# Shaping a minibinder against a CbrC family protein

Our target is a CbrC family protein from the Rhizobium/Agrobacterium group. The site we are looking at consists almost entirely of loops, which mix aromatic, polar and charged side chains.

Here is the target sequence: MAIAEEDLPHFEYFPDPIANGCVVAMHATCPCCGKDRGFMYRGPIYCKENIPHVCPWCIQGGEAQRRWDASFNDVFSIPKGVPKQIIDTVCTRTPGFESWQGNHWLFSKTDAMVFVGEIEGATLLAEADDAKIAACRRALDEWHFPKDFNFAEITRGGQPAVYLFRDRQSGEYSAYADMT

And here is our starting binder, 94 residues long: SMLEKRFYYFLNKFLNASKGGKIEAKYPRRTLKEMHKHVIHELKDPDLLQKVYDVVGIYDSKLENMLENGASVEEVESFLRSVFNYYMSLLDED

The predicted pose of the binder on its target:
Amino acid sequence: MAIAEEDLPHFEYFPDPIANGCVVAMHATCPCCGKDRGFMYRGPIYCKENIPHVCPWCIQGGEAQRRWDASFNDVFSIPKGVPKQIIDTVCTRTPGFESWQGNHWLFSKTDAMVFVGEIEGATLLAEADDAKIAACRRALDEWHFPKDFNFAEITRGGQPAVYLFRDRQSGEYSAYADMT
Amino acid sequence: SMLEKRFYYFLNKFLNASKGGKIEAKYPRRTLKEMHKHVIHELKDPDLLQKVYDVVGIYDSKLENMLENGASVEEVESFLRSVFNYYMSLLDED
């Protein structure tokens, strides 16, 4: 009954959508292609039509974009050096992720950042990954979150939620925080 | 436009959650907030931007008043669509 994860489409800017819960094993007919390949994307689908889910093949191949003018990620301040092809890839052919106030993507000066995931604070502390922890703490500071907030209490789907990205050229991390 | 795509996504979430006739206030609030955010981000003409800044507080207050006074799902939807249509008209003019 299990379908091999290696058969999933590759997403250059979101390498692990299953680990982040954005793509799940599910036997259902994709409303875009009409096939049941055993996986569905369950994050936001920004389009006029009311579409509850779509298979990840129809994201990567652009079928959902072509059929519904769908997009999955938003951007707010795109540096001028980022090629339009990269912006289009992130917006229309890359899975999104759920967030309290609507998701958006982070960019470096010339490229999109790679989505690492929604963080678990206790896990990052146990891993002792200072660079990731520092990026997440900067995001909380920018949100004016209480200085005595316990970082270990950050959980997937919690309040706040923190979304972690990595610049694939520099290796530096960036994050943003979100809550209701 | 991103305004249009975000509006329909959050409007549909509001309508889906309200099929029983009950309003959870977070949904129409999110829909309105997304419209403000994206029209402001997408407009280039500073005179048109000023028109948006002039009404953001008015629209926010009207929604809160409707929710406080027990407005129907249909009334809230109609209001959200009227805001959307106005913001789209500004984008068309831009």

The binder faces the site with two helices. Helix 1 lies along the target's P44 to N50 stretch and reaches D69 and D74, while helix 2 meets the target's D74, F76, W100 and Q101. Every structure and outcome you will see comes from computation rather than measurement.

## 1. R6->K

R6->K on the binder: predicted binding goes up relative to the start. In helix 1, the arginine rests against the target's Y46 and D74, forms a salt bridge with D74 and hydrogen-bonds to the backbone of N103. Lysine keeps the packing and the salt bridge but drops the hydrogen bond, so these contacts don't explain the gain. We carry K6 forward in the running best.

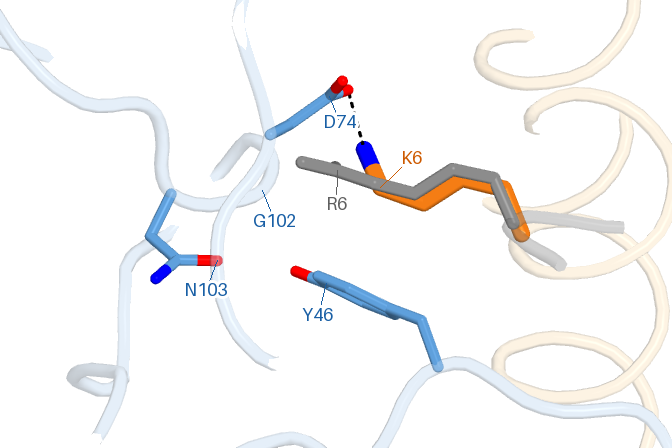
R6->K, with the old side chain in gray, the new one in orange, and target residues Y46, D74, G102 and N103 in blue. Dashes in these pictures mark polar contacts in a single prediction; the text counts only contacts that most of the models share.

## 2. Y9->G

According to the structural model, Y9->G decreases binding to the target. This helix 1 tyrosine lies against the target's P44 and Y46, whereas glycine only grazes that loop. Neighboring contacts shift both ways, but the likely cost is the missing ring, perhaps along with glycine's tendency to loosen a helix.

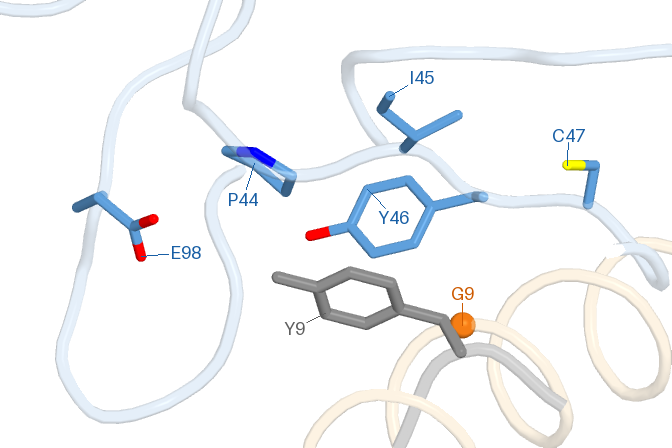
Y9->G beside target residues P44, I45, Y46, C47 and E98.

## 3. Y9->K

Y9->K is predicted to impair binding severely. Lysine still reaches the target's P44 and Y46, so touching them is apparently not enough. A flexible, charged chain may be a poor substitute for a flat ring here. Helix 2 also loses contacts with the target's D74, F76 and Q101.

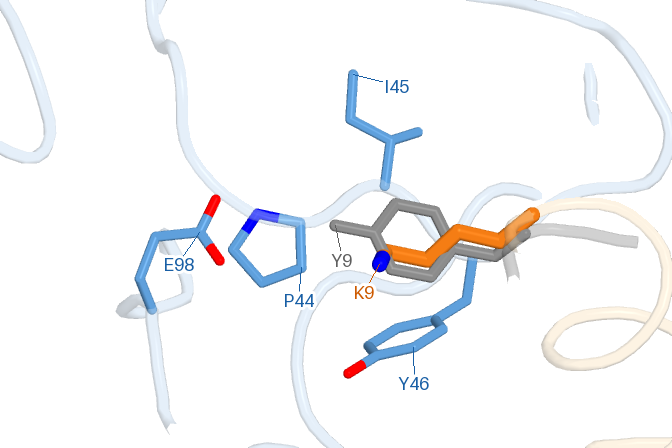
Y9->K with target residues P44, I45, Y46 and E98.

## 4. K5->Y

The prediction for K5->Y places it far below the running best. From helix 1, the lysine fits against the target's Y46, C47 and D69. It forms a salt bridge with D69 and hydrogen-bonds to that residue's backbone and to target S71. Tyrosine cannot supply the charge, but the model finds no reliable arrangement for this variant, so we can't inspect its contacts.

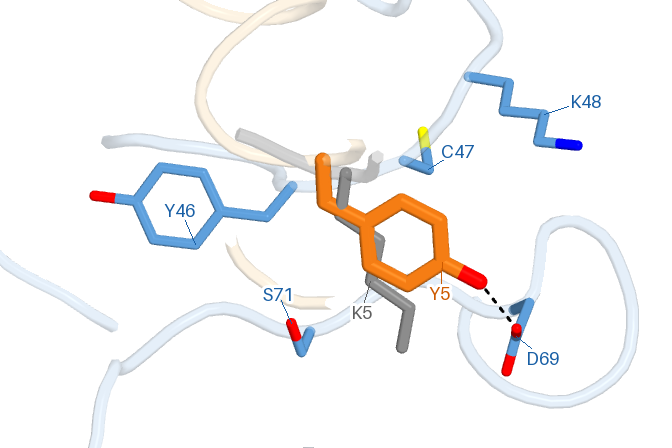
K5->Y among target residues Y46, C47, K48, D69 and S71.

## 5. Y9->E

Y9->E on the binder: predicted binding falls far below the running best. The placement of this variant is too uncertain to describe. My inference is that the surface formed by the target's P44 and Y46 prefers a ring to either charge, since glutamate and lysine both fare worse than glycine. We keep Y9.

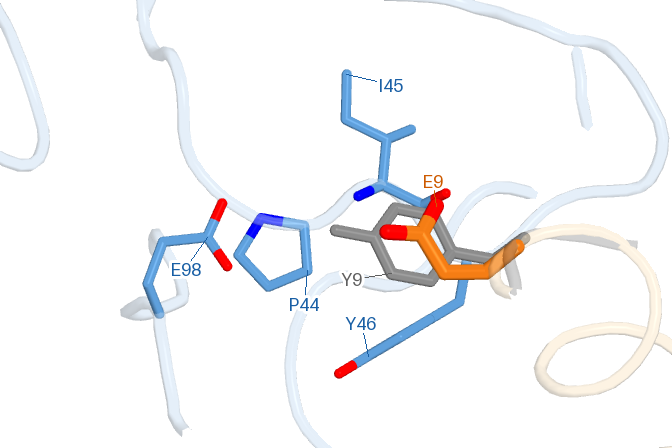
Y9->E near target residues P44, I45, Y46 and E98.

## 6. E4->L

In the model, E4->L leaves binding essentially unaffected. The glutamate, on helix 1, only brushes the target's K48, while leucine settles against it. That extra contact brings no clear benefit, and E4 stays.

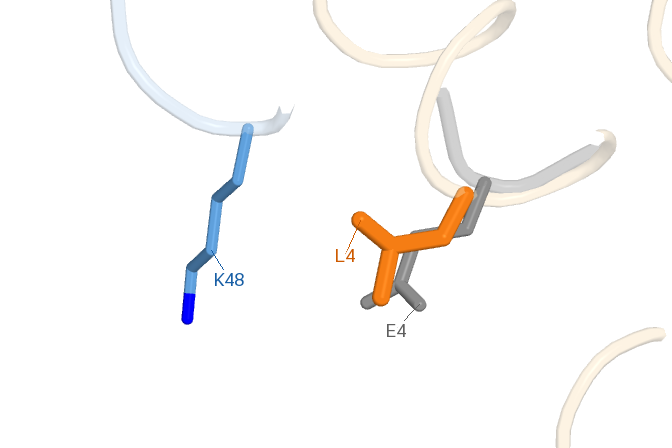
E4->L next to target residue K48.

## 7. K5->S

K5->S is expected to weaken binding greatly. Serine still touches the target's Y46, but seems too short to reach C47, D69 or S71, and lysine's salt bridge and hydrogen bonds disappear. The binder's K6 and H38 also give up some contact with target D74.

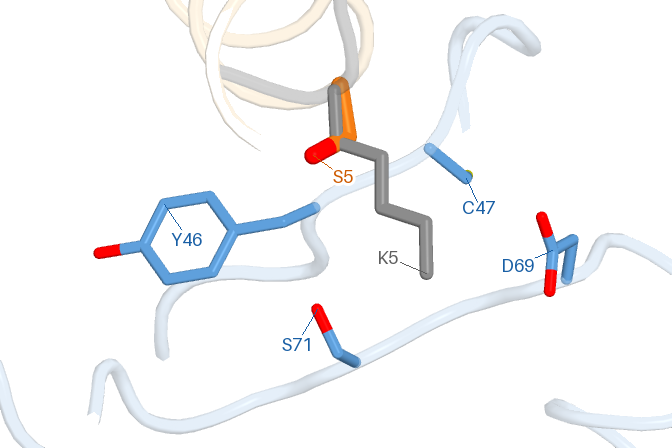
K5->S with target residues Y46, C47, D69 and S71.

## 8. K5->M

Modelling K5->M against the target puts it far below the running best. This is a useful comparison, because methionine is roughly lysine's length and preserves the packing against the target's Y46, C47 and D69. What goes missing is the salt bridge and the hydrogen bonding. Taken with tyrosine and serine, that points to the charged tip as the important part. We keep K5.

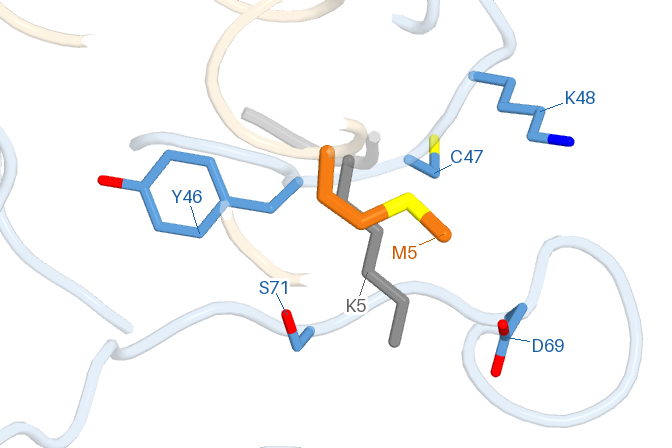
K5->M among target residues Y46, C47, K48, D69 and S71.

## 9. Y8->E

Y8->E on the binder: computed binding is down against the running best. Both side chains lean on the target's K48 from helix 1. You might expect glutamate to pair with that lysine, but no salt bridge appears, and the binder's R30 loses its packing against target Q101. The broad ring probably offers the lysine chain a better surface, and Y8 stays.

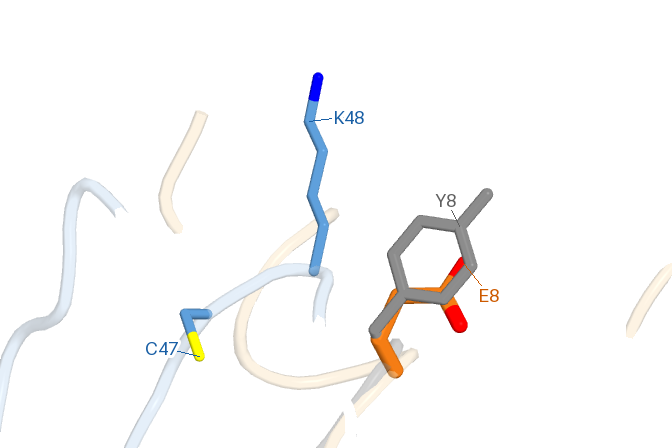
Y8->E beside target residues C47 and K48.

## 10. H38->R

According to the structural model, H38->R greatly increases binding. We are now on helix 2, where histidine hydrogen-bonds to the target's D74 and touches F76. Arginine packs against both, forms a salt bridge with D74 and hydrogen-bonds to the backbone of target V75. Its reach and positive charge plausibly suit an acid with exposed backbone beside it.

Elsewhere, the binder's N16 and E34 gain hydrogen bonds, while its R30 and K37 lose contacts with target Q101. R38 joins K6 in the running best.

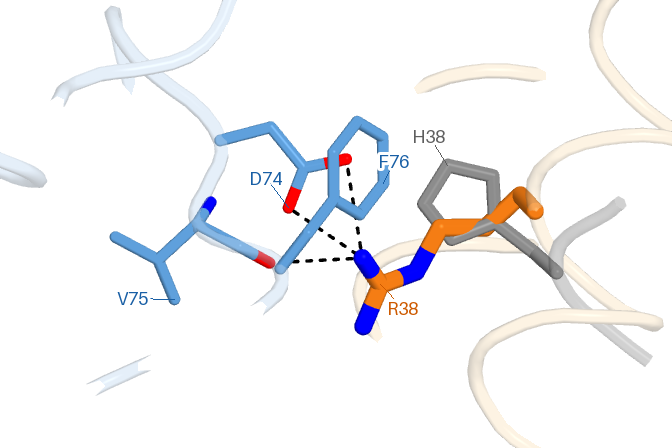
H38->R with target residues D74, V75 and F76.

## 11. E34->S

E34->S is predicted to improve binding. The helix 2 glutamate touches the target's Q101 and hydrogen-bonds to the backbone of G102, and serine retains only the Q101 contact.

The gain may come from helix 1. There, K6 recovers position 6's hydrogen bond to the backbone of target N103, Y9 gains one to target E98, and F10 meets target Q101. In exchange, Y9 leaves target I45 and F10 leaves target Y46. Perhaps a small, neutral residue lets the binder settle better on this rather acidic site. We carry S34 forward.

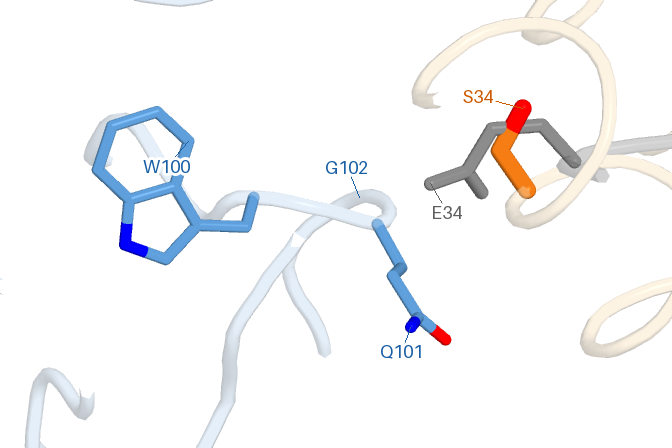
E34->S beside target residues W100, Q101 and G102.

## 12. K37->R

The calculation places K37->R about level with the running best. The helix 2 lysine rests on the target's F76. Arginine keeps that contact, packs against and hydrogen-bonds to target Q101, and forms a salt bridge with target D178. These additions don't account for the flat result, though exposed polar pairs often gain little in competition with water. K37 stays.

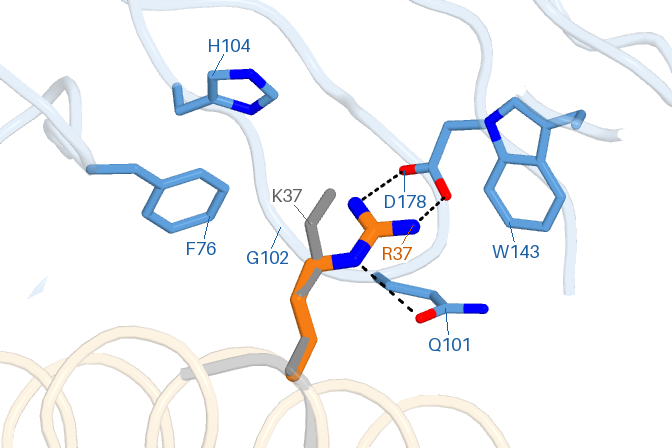
K37->R with target residues including F76, Q101 and D178.

## 13. R29->L

R29->L on the binder: predicted binding is roughly flat against the running best. Arginine, on helix 2, lies against the target's T180, which leucine hardly reaches. That contact seems to contribute little, and we continue with R29.

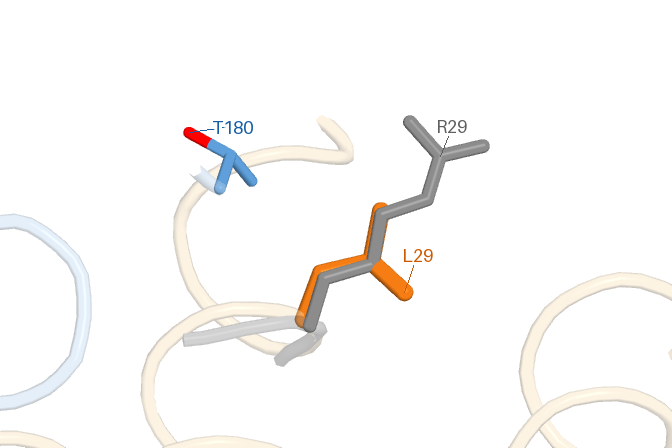
R29->L next to target residue T180.

## 14. K6->L

The model has K6->L decreasing binding to the target. Leucine holds on to the target's Y46 but loses the packing against D74 and G102, the D74 salt bridge and the hydrogen bond to the N103 backbone. The binder's K33 and S34 also slip away from target Q101. Both arginine and lysine pair with the aspartate, so the missing charge is a likely cause. We keep K6.

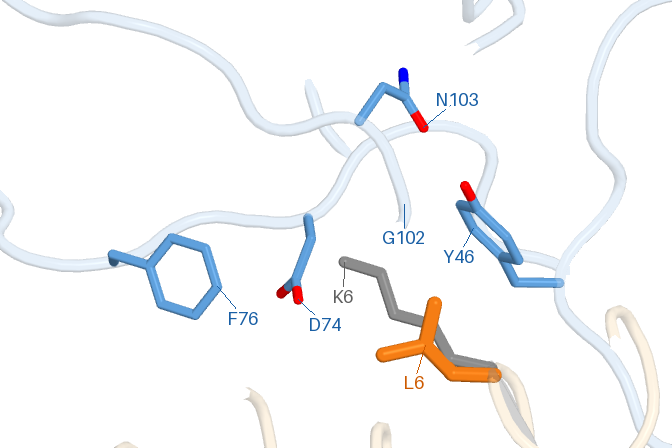
K6->L among target residues Y46, D74, F76, G102 and N103.

## 15. K37->I

K37->I is expected to make little difference to binding. Isoleucine maintains lysine's contact with the target's F76 and also touches Q101. Lysine, arginine and isoleucine all reach that ring and fare alike, suggesting that charge matters little here. The running best is unchanged.

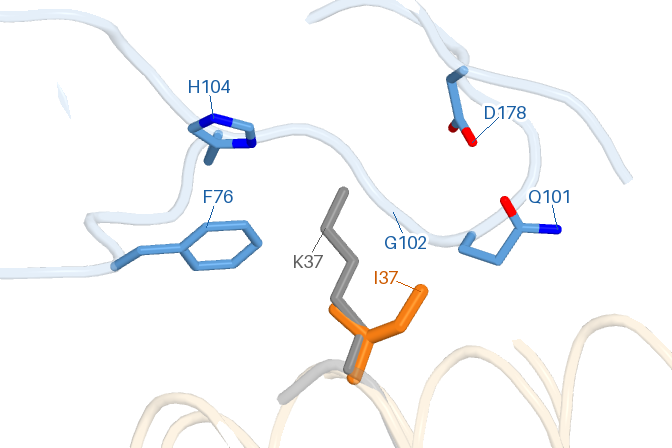
K37->I with target residues F76, Q101, G102, H104 and D178.

## What this target wants

The best design overall combines R6->K, H38->R and E34->S. Its predicted binding is far better than the start's, and its interface is modelled with confidence.

Here is its sequence: SMLEKKFYYFLNKFLNASKGGKIEAKYPRRTLKSMHKRVIHELKDPDLLQKVYDVVGIYDSKLENMLENGASVEEVESFLRSVFNYYMSLLDED

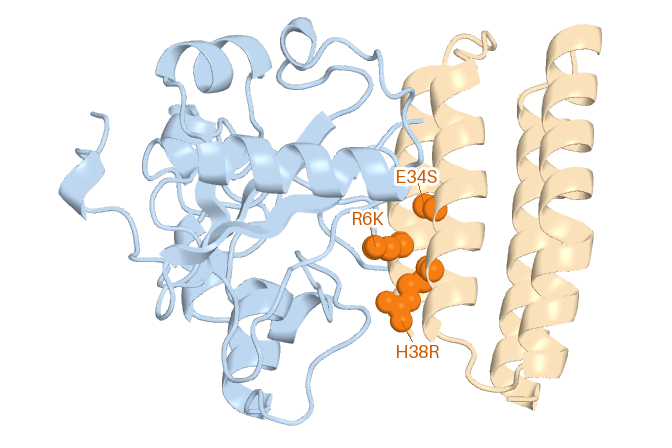
The whole final complex, with the target in pale blue, the binder in pale orange and the side chains that differ from the start as orange spheres.

So what should you take away? The predictions favor long, positive side chains facing the target's aspartates: binder K5 at D69, and binder K6 and R38 at D74. At position 6, lysine is preferred to arginine. They also favor the binder's aromatic rings, with Y9 against target P44 and Y46, and Y8 against target K48. At binder position 34, beside target Q101, small, neutral serine does better than glutamate.

Binder positions 4, 29 and 37 tolerate the replacements tried, and extra contacts there bring no clear predicted gain. The things to avoid, according to these predictions, are removing the charge at position 5 or 6, giving up the ring at 8 or 9, and putting either charge at 9.